# Fitting a small sheet against a putative pre-16S rRNA nuclease

This site on the putative pre-16S rRNA nuclease posed a problem of mixed chemistry. Nonpolar side chains from helices and a short strand lay among glutamines and charged residues, so a binder had to cover greasy surface without stranding polar groups away from water.

Target sequence: MRAGVRIGIDPGDARIGVARSDPSGFLATPVETVRRGKGDLARIGRILAAEEDEGATVLEVVVGLPRSLSGREGPAAAKVREFAGRLAARVAPVPVRLVDERMTTVSAEAMLRDQGRTGGKRRAVVDQAAAVLILQHALDTERATGAAPGEIVEET

Starting minibinder, 63 residues: MTLEEFRKKYDVLSIHVIEEDEDGIYYGIIIARDSDGRYHLFIYSAPKGSDDIEILKNILLRR

Folding the sequences together gives this model.
């Protein structure tokens, strides 16, 4: 396992879920939900800066890439790749990686549907939960393979 | 499912608070791993100060 904090990103259309790892890469934990739109990349940059202000090294940012179980990409993946390119430019020189997201549970969705019409607090929980699952999968992939997960994103 | 059955099926890795409402209810996630190595996420609510056992019981009562 490489040393350093990883930041995990679930880039939804309306909201961005944010997670972090410990410096040893054992466990992903929730951080924040960021509203998509004006200032969203800047907010993510401040989340990274806060880690470094506390003395951590931010190793990389991990962005979930939606694929079918067969591995095919569609319009959702194209939107994520565009976002990831802008994020990579914003957080340089911290690298950004795209990681396949295939680990989601029905329990999370069932809880959301049970809690009522607005679901604001539940939506923040779901968004951050998705980011945690993406990041935890990336951590476990690196542990199992000994290699950095996914693919590097070019700045745009 | 009972708490005993849940603990046999899942290894609870962590429990996280994400939000607190004005009544002191925490909302958060439980991250668990099954014997196949698959990650499961459970959304929970519980009064502030609840221990892990109370939190797990709360998600099982909703079933």
């Amino acid at each position: 396992m490489r040393a350093g904090v990883r930041i995990g990103i679930d880039p939804g259309d309306a909201r961005i879920g944010v997670a972090r790892s410990d410096p040893s890469g054992f466990l992903a934990t929730p951080v924040e939900t960021v509203r998509r739109g004006k200032g969203d990349l800047a907010r993510i940059g401040r989340i990274l800066a806060a880690e470094e202000d506390e003395g951590a090294t931010v190793l990389e940012v991990v962005v979930g890439l939606p694929r079918s179980l067969s591995g095919r990409e569609g319009p959702a993946a194209a939107k994520v790749r565009e976002f990831a390119g802008r994020l990579a430019a914003r957080v340089a020189p911290v690298p950004v990686r795209l990681v396949d997201e295939r680990m989601t549970t029905v329990s999370a969705e069932a809880m959301l549907r049970d809690q009522g019409r607005t679901g604001g607090k539940r939506r923040a929980v779901v968004d951050q939960a998705a980011a945690v699952l993406i990041l935890q999968h990336a951590l476990d992939t690196e542990r199992a393979t000994g290699a950095a997960p996914g693919e590097i994103v070019e700045e745009t | 499912m009972t708490l005993e059955e849940f603990r046999k099926k899942y290894d609870v890795l962590s429990i996280h608070v994400i939000e607190e409402d004005e009544d002191g209810i925490y909302y958060g996630i439980i991250i668990a791993r099954d014997s196949d190595g698959r990650y499961h996420l459970f959304i929970y609510s519980a009064p502030k100060g609840s221990d892990d056992i109370e939190i797990l019981k709360n998600i099982l009562l909703r079933r």

Nothing was measured in a lab: every structure and every effect came from computational prediction. Each round mutated the incumbent, the best design so far, and was judged against it.

## The first two strands

Round 1 made E19R on the binder's first strand, where the glutamate had rested against target K121. The prediction was that, if this mutation were made, binding would be compromised. The variant could not be placed on the target with confidence. Putting a positive charge beside a lysine may have turned attraction into repulsion, and the starting design remained the incumbent.

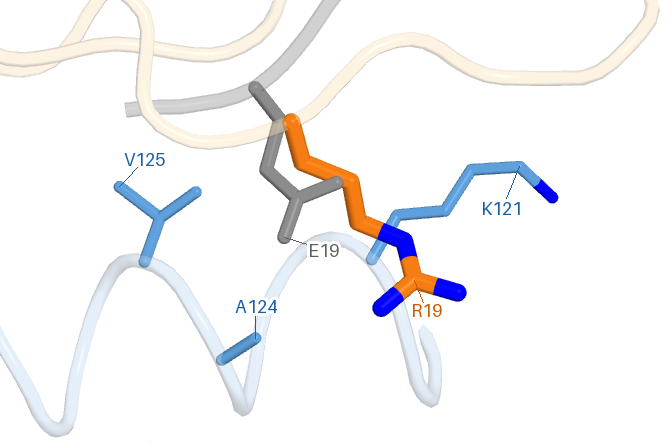
Binder mutation E19R, with the old side chain in gray, the new one in orange, and target K121, A124 and V125 in blue. Throughout, dashed lines are the polar contacts of just the one model drawn; the description keeps to bonds found in a majority of the models.

Round 2 made I29F on the second strand, where isoleucine had touched target A129 and V132. The variant's predicted affinity was maintained. The ring kept those partners and also reached target P30 and Q128, but the wider contact brought no clear benefit and was not carried forward.

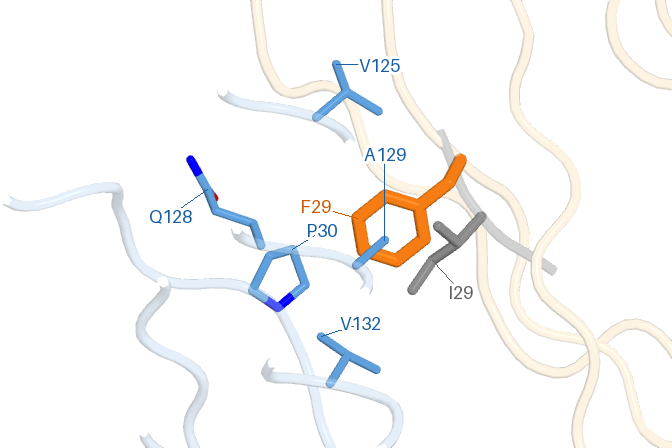
Binder I29F with target P30, Q128, A129 and V132.

Round 3 made I25E, at a second-strand position with no lasting target contact. Under this mutation, computed affinity went up, and the variant became the incumbent. The glutamate found no steady partner either. Elsewhere, binder I18, I31 and Y39 gained target A124, T29 and L27, respectively, while binder I29 lost target V132. An acid may have suited the target's basic surroundings, but no direct contact explained the gain.

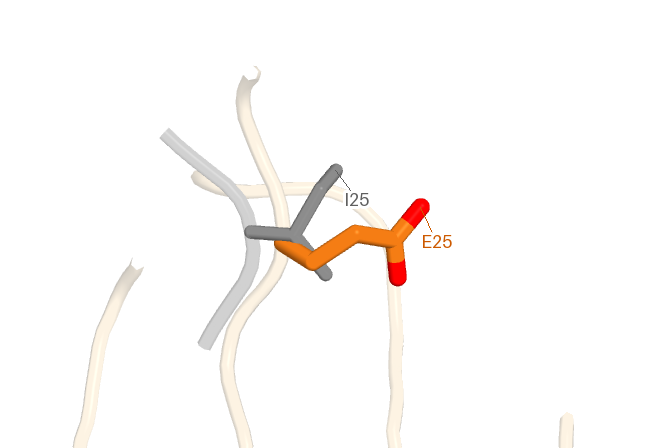
Binder I25E, with the old binder laid onto the new pose and no target residue near enough to draw.

## The packing face of the sheet

Round 4 made Y39L on the third strand. The tyrosine had touched target L27, V106, Q136 and D140, with a backbone-to-backbone hydrogen bond to target S107. Where this mutation was made, modelled affinity was preserved, and the incumbent stayed. Leucine retained target V106, Q136 and the backbone bond, suggesting that the ring and hydroxyl were dispensable.

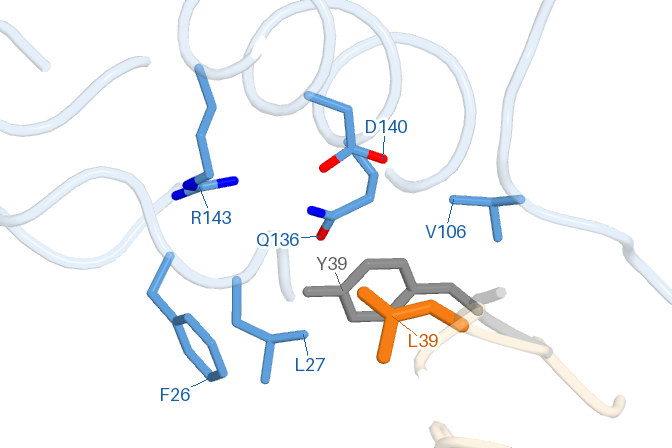
Binder Y39L with target L27, V106, Q136 and D140.

Round 5 combined I29V and F42Y. Binder I29 had lain against target P30, and binder F42 against target E109 and M111. Given the pair, predicted binding dropped, and neither was kept. Both new residues held the same partners, but binder I18 lost target A124 and binder Y39 lost target L27. The cost could have come from thinner packing by valine, an awkwardly placed hydroxyl, or both.

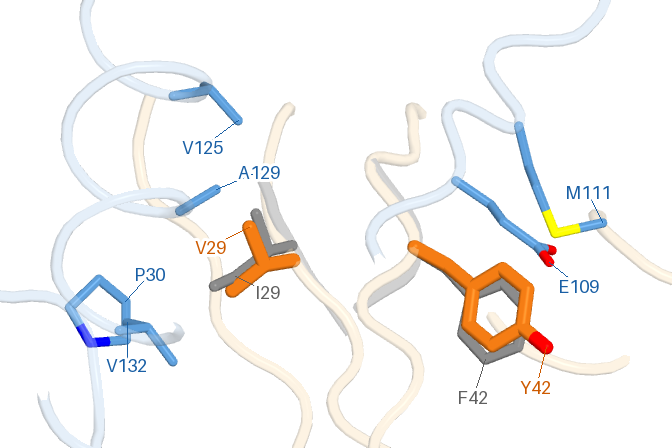
Binder I29V and F42Y with target P30, E109 and M111.

Round 6 made I18F on the first strand, where isoleucine had nestled among target P30, A124, V125 and Q128. If this mutation were made, binding was expected to be severely compromised, so the incumbent stood. No reliable bound arrangement emerged. A rigid ring was probably too bulky for the space that the branched side chain had filled.

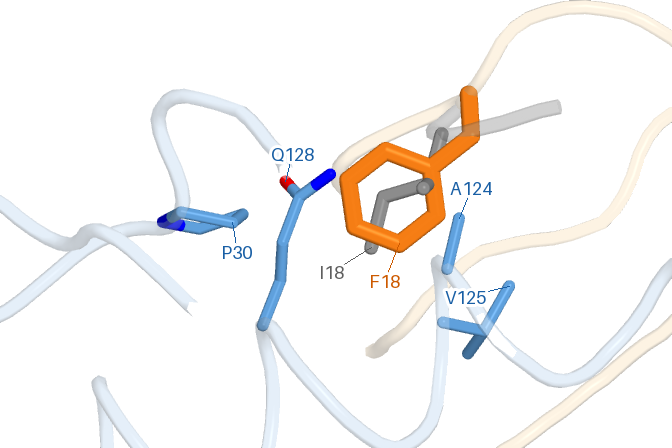
Binder I18F laid onto the earlier design's pose, with target P30, A124, V125 and Q128.

## The fourth strand and its neighbours

Round 7 combined F6L in the binder's helix with K57A on its fourth strand. Neither original residue had touched the target consistently. The variant's predicted affinity increased greatly, and it became the incumbent, with I25E retained.

Binder L6 still made no steady contact, but A57 met target M111 and the binder shifted. Its E19 gained a hydrogen bond to the backbone of target V125, and its Y27 reached target R117 and V125. Meanwhile, binder L13, H16 and I18 left target L27, T29 and P30, respectively. Removing a long, charged lysine may have let the strand settle against the nonpolar methionine, although F6L could have adjusted the binder's own fold. Neither mutation was tested alone.

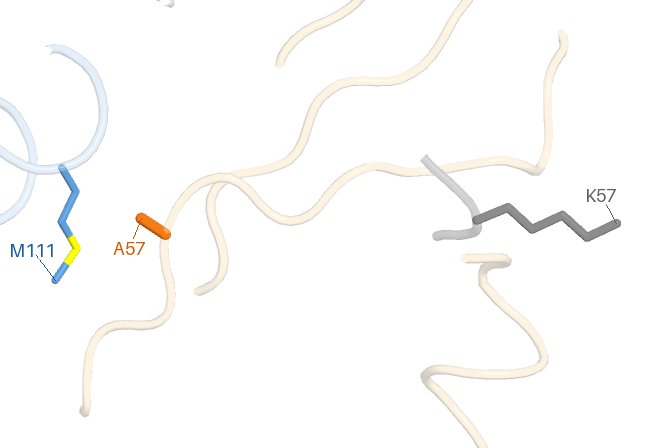
Binder K57A with target M111, the old binder laid onto the new pose.

Round 8 made L56I. The leucine had touched target L112, Q115 and R117, and its backbone had hydrogen-bonded to that glutamine. Under this mutation, computed affinity held steady, and the incumbent was unchanged. Isoleucine reproduced all these interactions, so the branching of the side chain seemed to matter little.

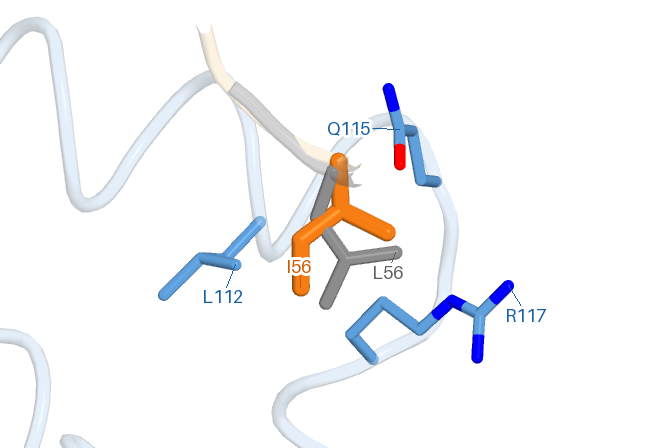
Binder L56I with target L112, Q115 and R117.

Round 9 paired L41A with E54D. Binder L41, on the third strand, had covered target A129 and V132, while E54, on the fourth, had formed a salt bridge with target R117. Where both were made, predicted affinity slipped, and the pair was set aside. In a shifted pose, A41 touched target A129 and L133, D54 had no steady partner, and binder E19 lost its bond to target V125. Reduced nonpolar bulk and the acid's shorter reach were both plausible causes.

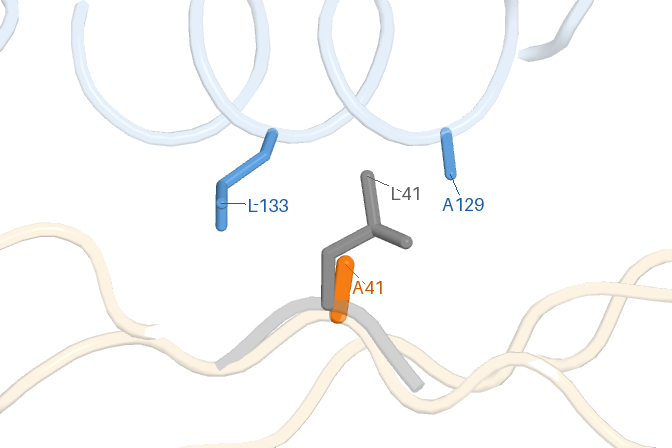
Binder L41A with target A129 and L133, the old binder laid onto the new pose.

Round 10 combined I29W and I55S. Binder I29 had sat among target P30, V125, Q128 and A129, whereas I55 had only grazed target Q115. Given these mutations, modelled binding dropped sharply, and the incumbent stayed. Tryptophan touched just target T29 and P30, serine had no lasting contact, and binder I18 lost target A124 and Q128. Phenylalanine had been tolerated at position 29 in an earlier pose, but the larger indole may have crowded this one. Serine could also have weakened its strand.

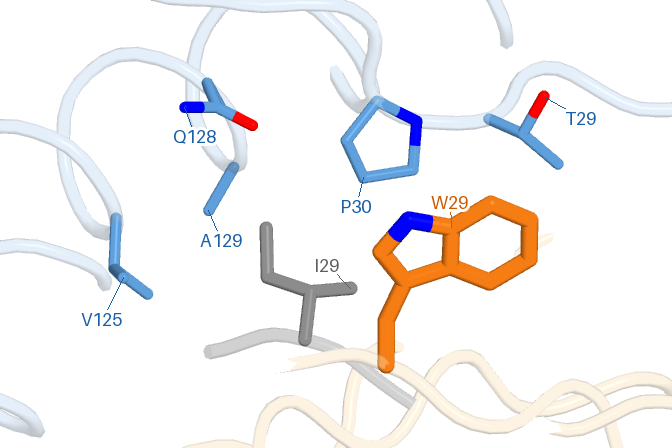
Binder I29W with target T29, P30, V125, Q128 and A129.

## Around the target's basic loop

Round 11 made E54Q, changing the glutamate that had paired with target R117. If this mutation were made, binding was predicted to be essentially untouched, and it was not adopted. Glutamine replaced the salt bridge with a hydrogen bond to the same arginine, suggesting that a neutral polar group of equal reach was enough.

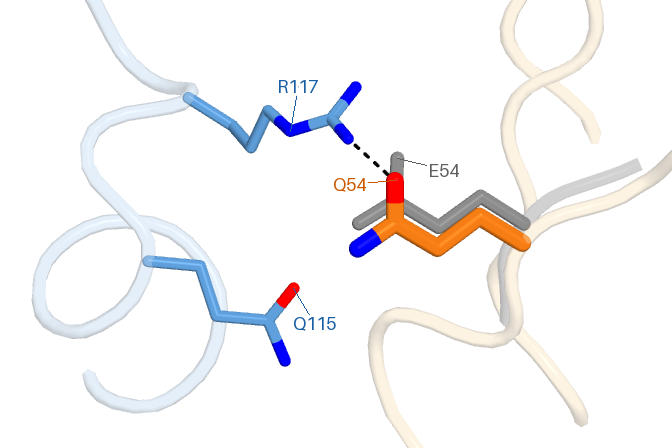
Binder E54Q with target Q115 and R117.

Round 12 made E25D. In the incumbent's pose, binder E25 had also come to form a salt bridge with target R117. The variant's computed affinity was maintained, and glutamate stayed. The shorter aspartate made no steady contact, so that bridge appeared dispensable. This fitted the idea that position 25 helped through general charge or polarity.

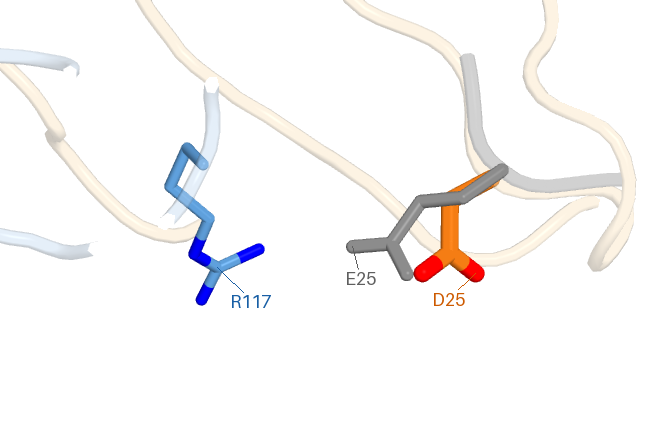
Binder E25D with target R117.

Round 13 paired E19Y with L61S. Binder E19 had touched target R123 and A124 and hydrogen-bonded to the backbone of target A124 and V125. Binder L61 had covered target L27, V132 and Q136. Under these mutations, predicted affinity went down steeply, and neither was kept.

The pose moved, with Y19 lying against target K121 and V125 and bonding to the backbone of target R122, while S61 only brushed target L133. A carboxylate suits the free backbone NH groups at the start of a helix, so its loss could account for both this result and that of E19R. Stripping nonpolar surface from position 61 may have mattered just as much here.

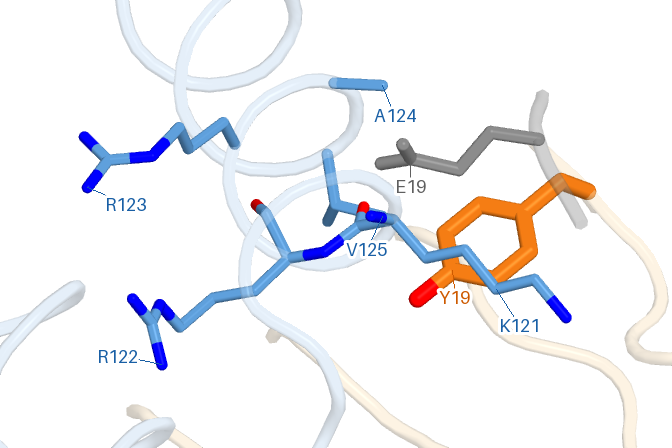
Binder E19Y with target K121, R122, R123, A124 and V125.

Round 14 combined G28N and I43F. Binder G28 had made only glancing contact with target V125, while I43 had pressed against target L112 and V125. Where both were made, modelled affinity fell a long way, and the incumbent stood. Asparagine found no steady partner, and phenylalanine kept only target V125. Binder E19 lost its bond to that valine, and binder Y27 lost target R117. Added bulk at either position may have disturbed the fit beside the loop.

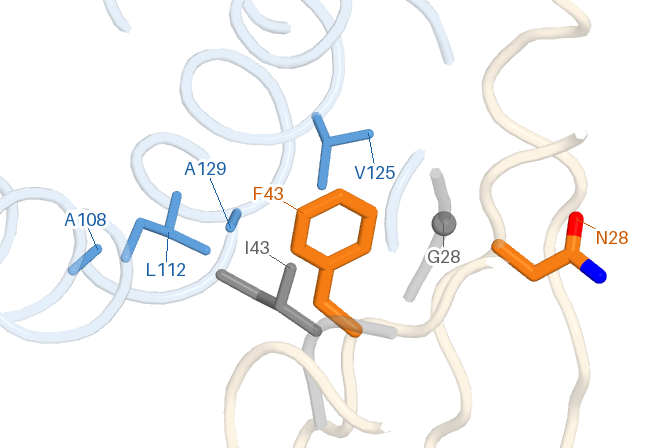
Binder I43F and G28N with target A108, L112, V125 and A129.

## Around target L27 and Q136

Round 15 made I31W on the second strand, where isoleucine had lightly brushed target L27, T29 and P30. Given this mutation, predicted binding stayed level, and it was not carried forward. Tryptophan covered target L27, V132 and Q136 and hydrogen-bonded to the backbone of target A28. However, binder I29 traded target V125, Q128 and A129 for V132, so gains in one place may have been offset in another.

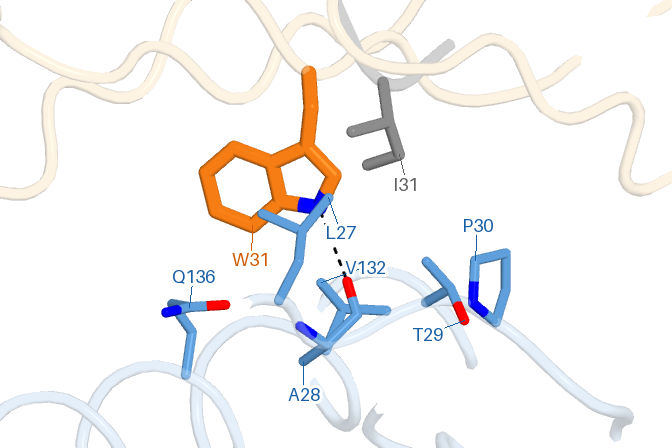
Binder I31W with target L27, A28, V132 and Q136.

Round 16 paired I31Y, at that same lightly engaged position, with R62D. Binder R62 had touched target F26 and Q136 and bonded to the backbone of F26, though it lay near the like charge of target R143. If both mutations were made, binding was expected to be badly compromised, and the incumbent stayed.

Tyrosine touched target L27 and hydrogen-bonded to target Q136, while aspartate scarcely reached target R102 and D140. Binder I29 changed partners as it had with I31W. Since that variant had been tolerated, suspicion fell on losing the arginine's contacts and placing an acid near target D140, but R62D was never isolated.

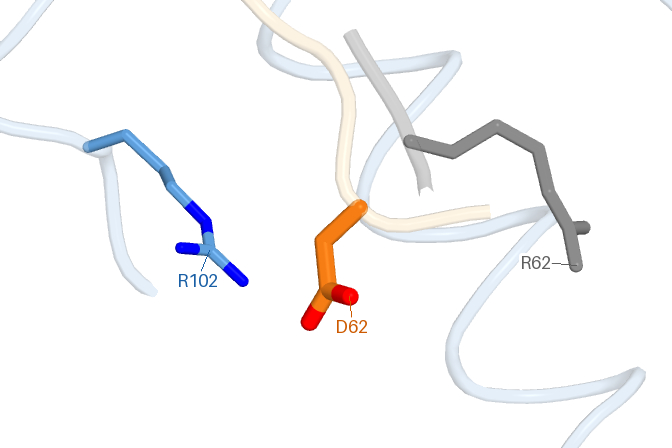
Binder R62D with target R102, the old binder laid onto the new pose.

Round 17 combined Y39L and L56D. Binder Y39 had rested on target F26 and L27, and L56 on target L112, Q115 and R117. The variant's predicted affinity was maintained, and it did not replace the incumbent. L39 touched target L27 and Q136. D56 kept the backbone bond to target Q115 and formed salt bridges with target R117 and R122. These may have compensated for lost packing, including that of binder Y27 on target R117 and V125.

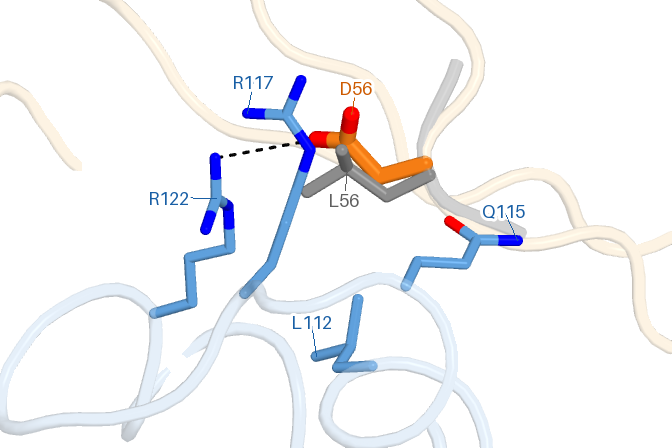
Binder L56D with target L112, Q115, R117 and R122.

## The interface as a whole

The best design came from round 7. It carried F6L, I25E and K57A, and was predicted to bind far better than the start, with a confidently modelled interface.

Final sequence: MTLEELRKKYDVLSIHVIEEDEDGEYYGIIIARDSDGRYHLFIYSAPKGSDDIEILANILLRR

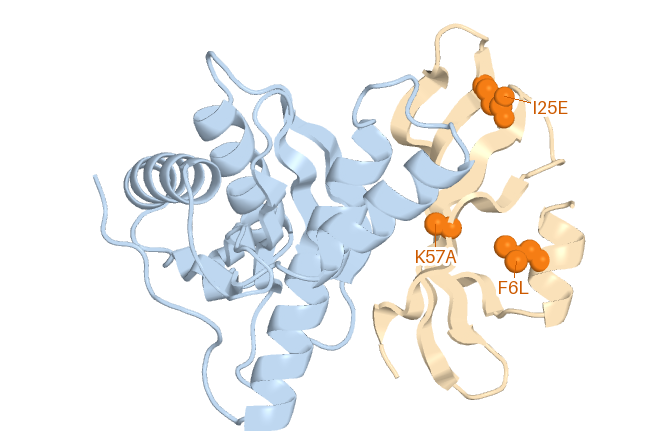
The final complex, with the target in pale blue, the binder in pale orange, and side chains that differ from the start as orange spheres.

The predictions favored a sheet with medium-sized nonpolar side chains at binder positions 18, 29, 41 and 43, covering the target helix around V125 and A129. Binder I59 and L61 extended that surface toward target L133 and Q136. They also favored binder E19 against the backbone of target A124 and V125, binder R62 beside target F26, and a small residue at binder position 57 facing target M111, the last tested only together with L6. Near target R117, either acid served at binder position 25, and glutamate or glutamine at 54. Binder positions 31, 39 and 56 accepted some variety.

The clearest things to avoid in the binder were arginine at 19 and phenylalanine at 18. With less certainty, because the mutations came in pairs, the predictions also disfavored tryptophan or valine at 29, added bulk at 28 or 43, smaller side chains at 41 or 61, and an acid at 62.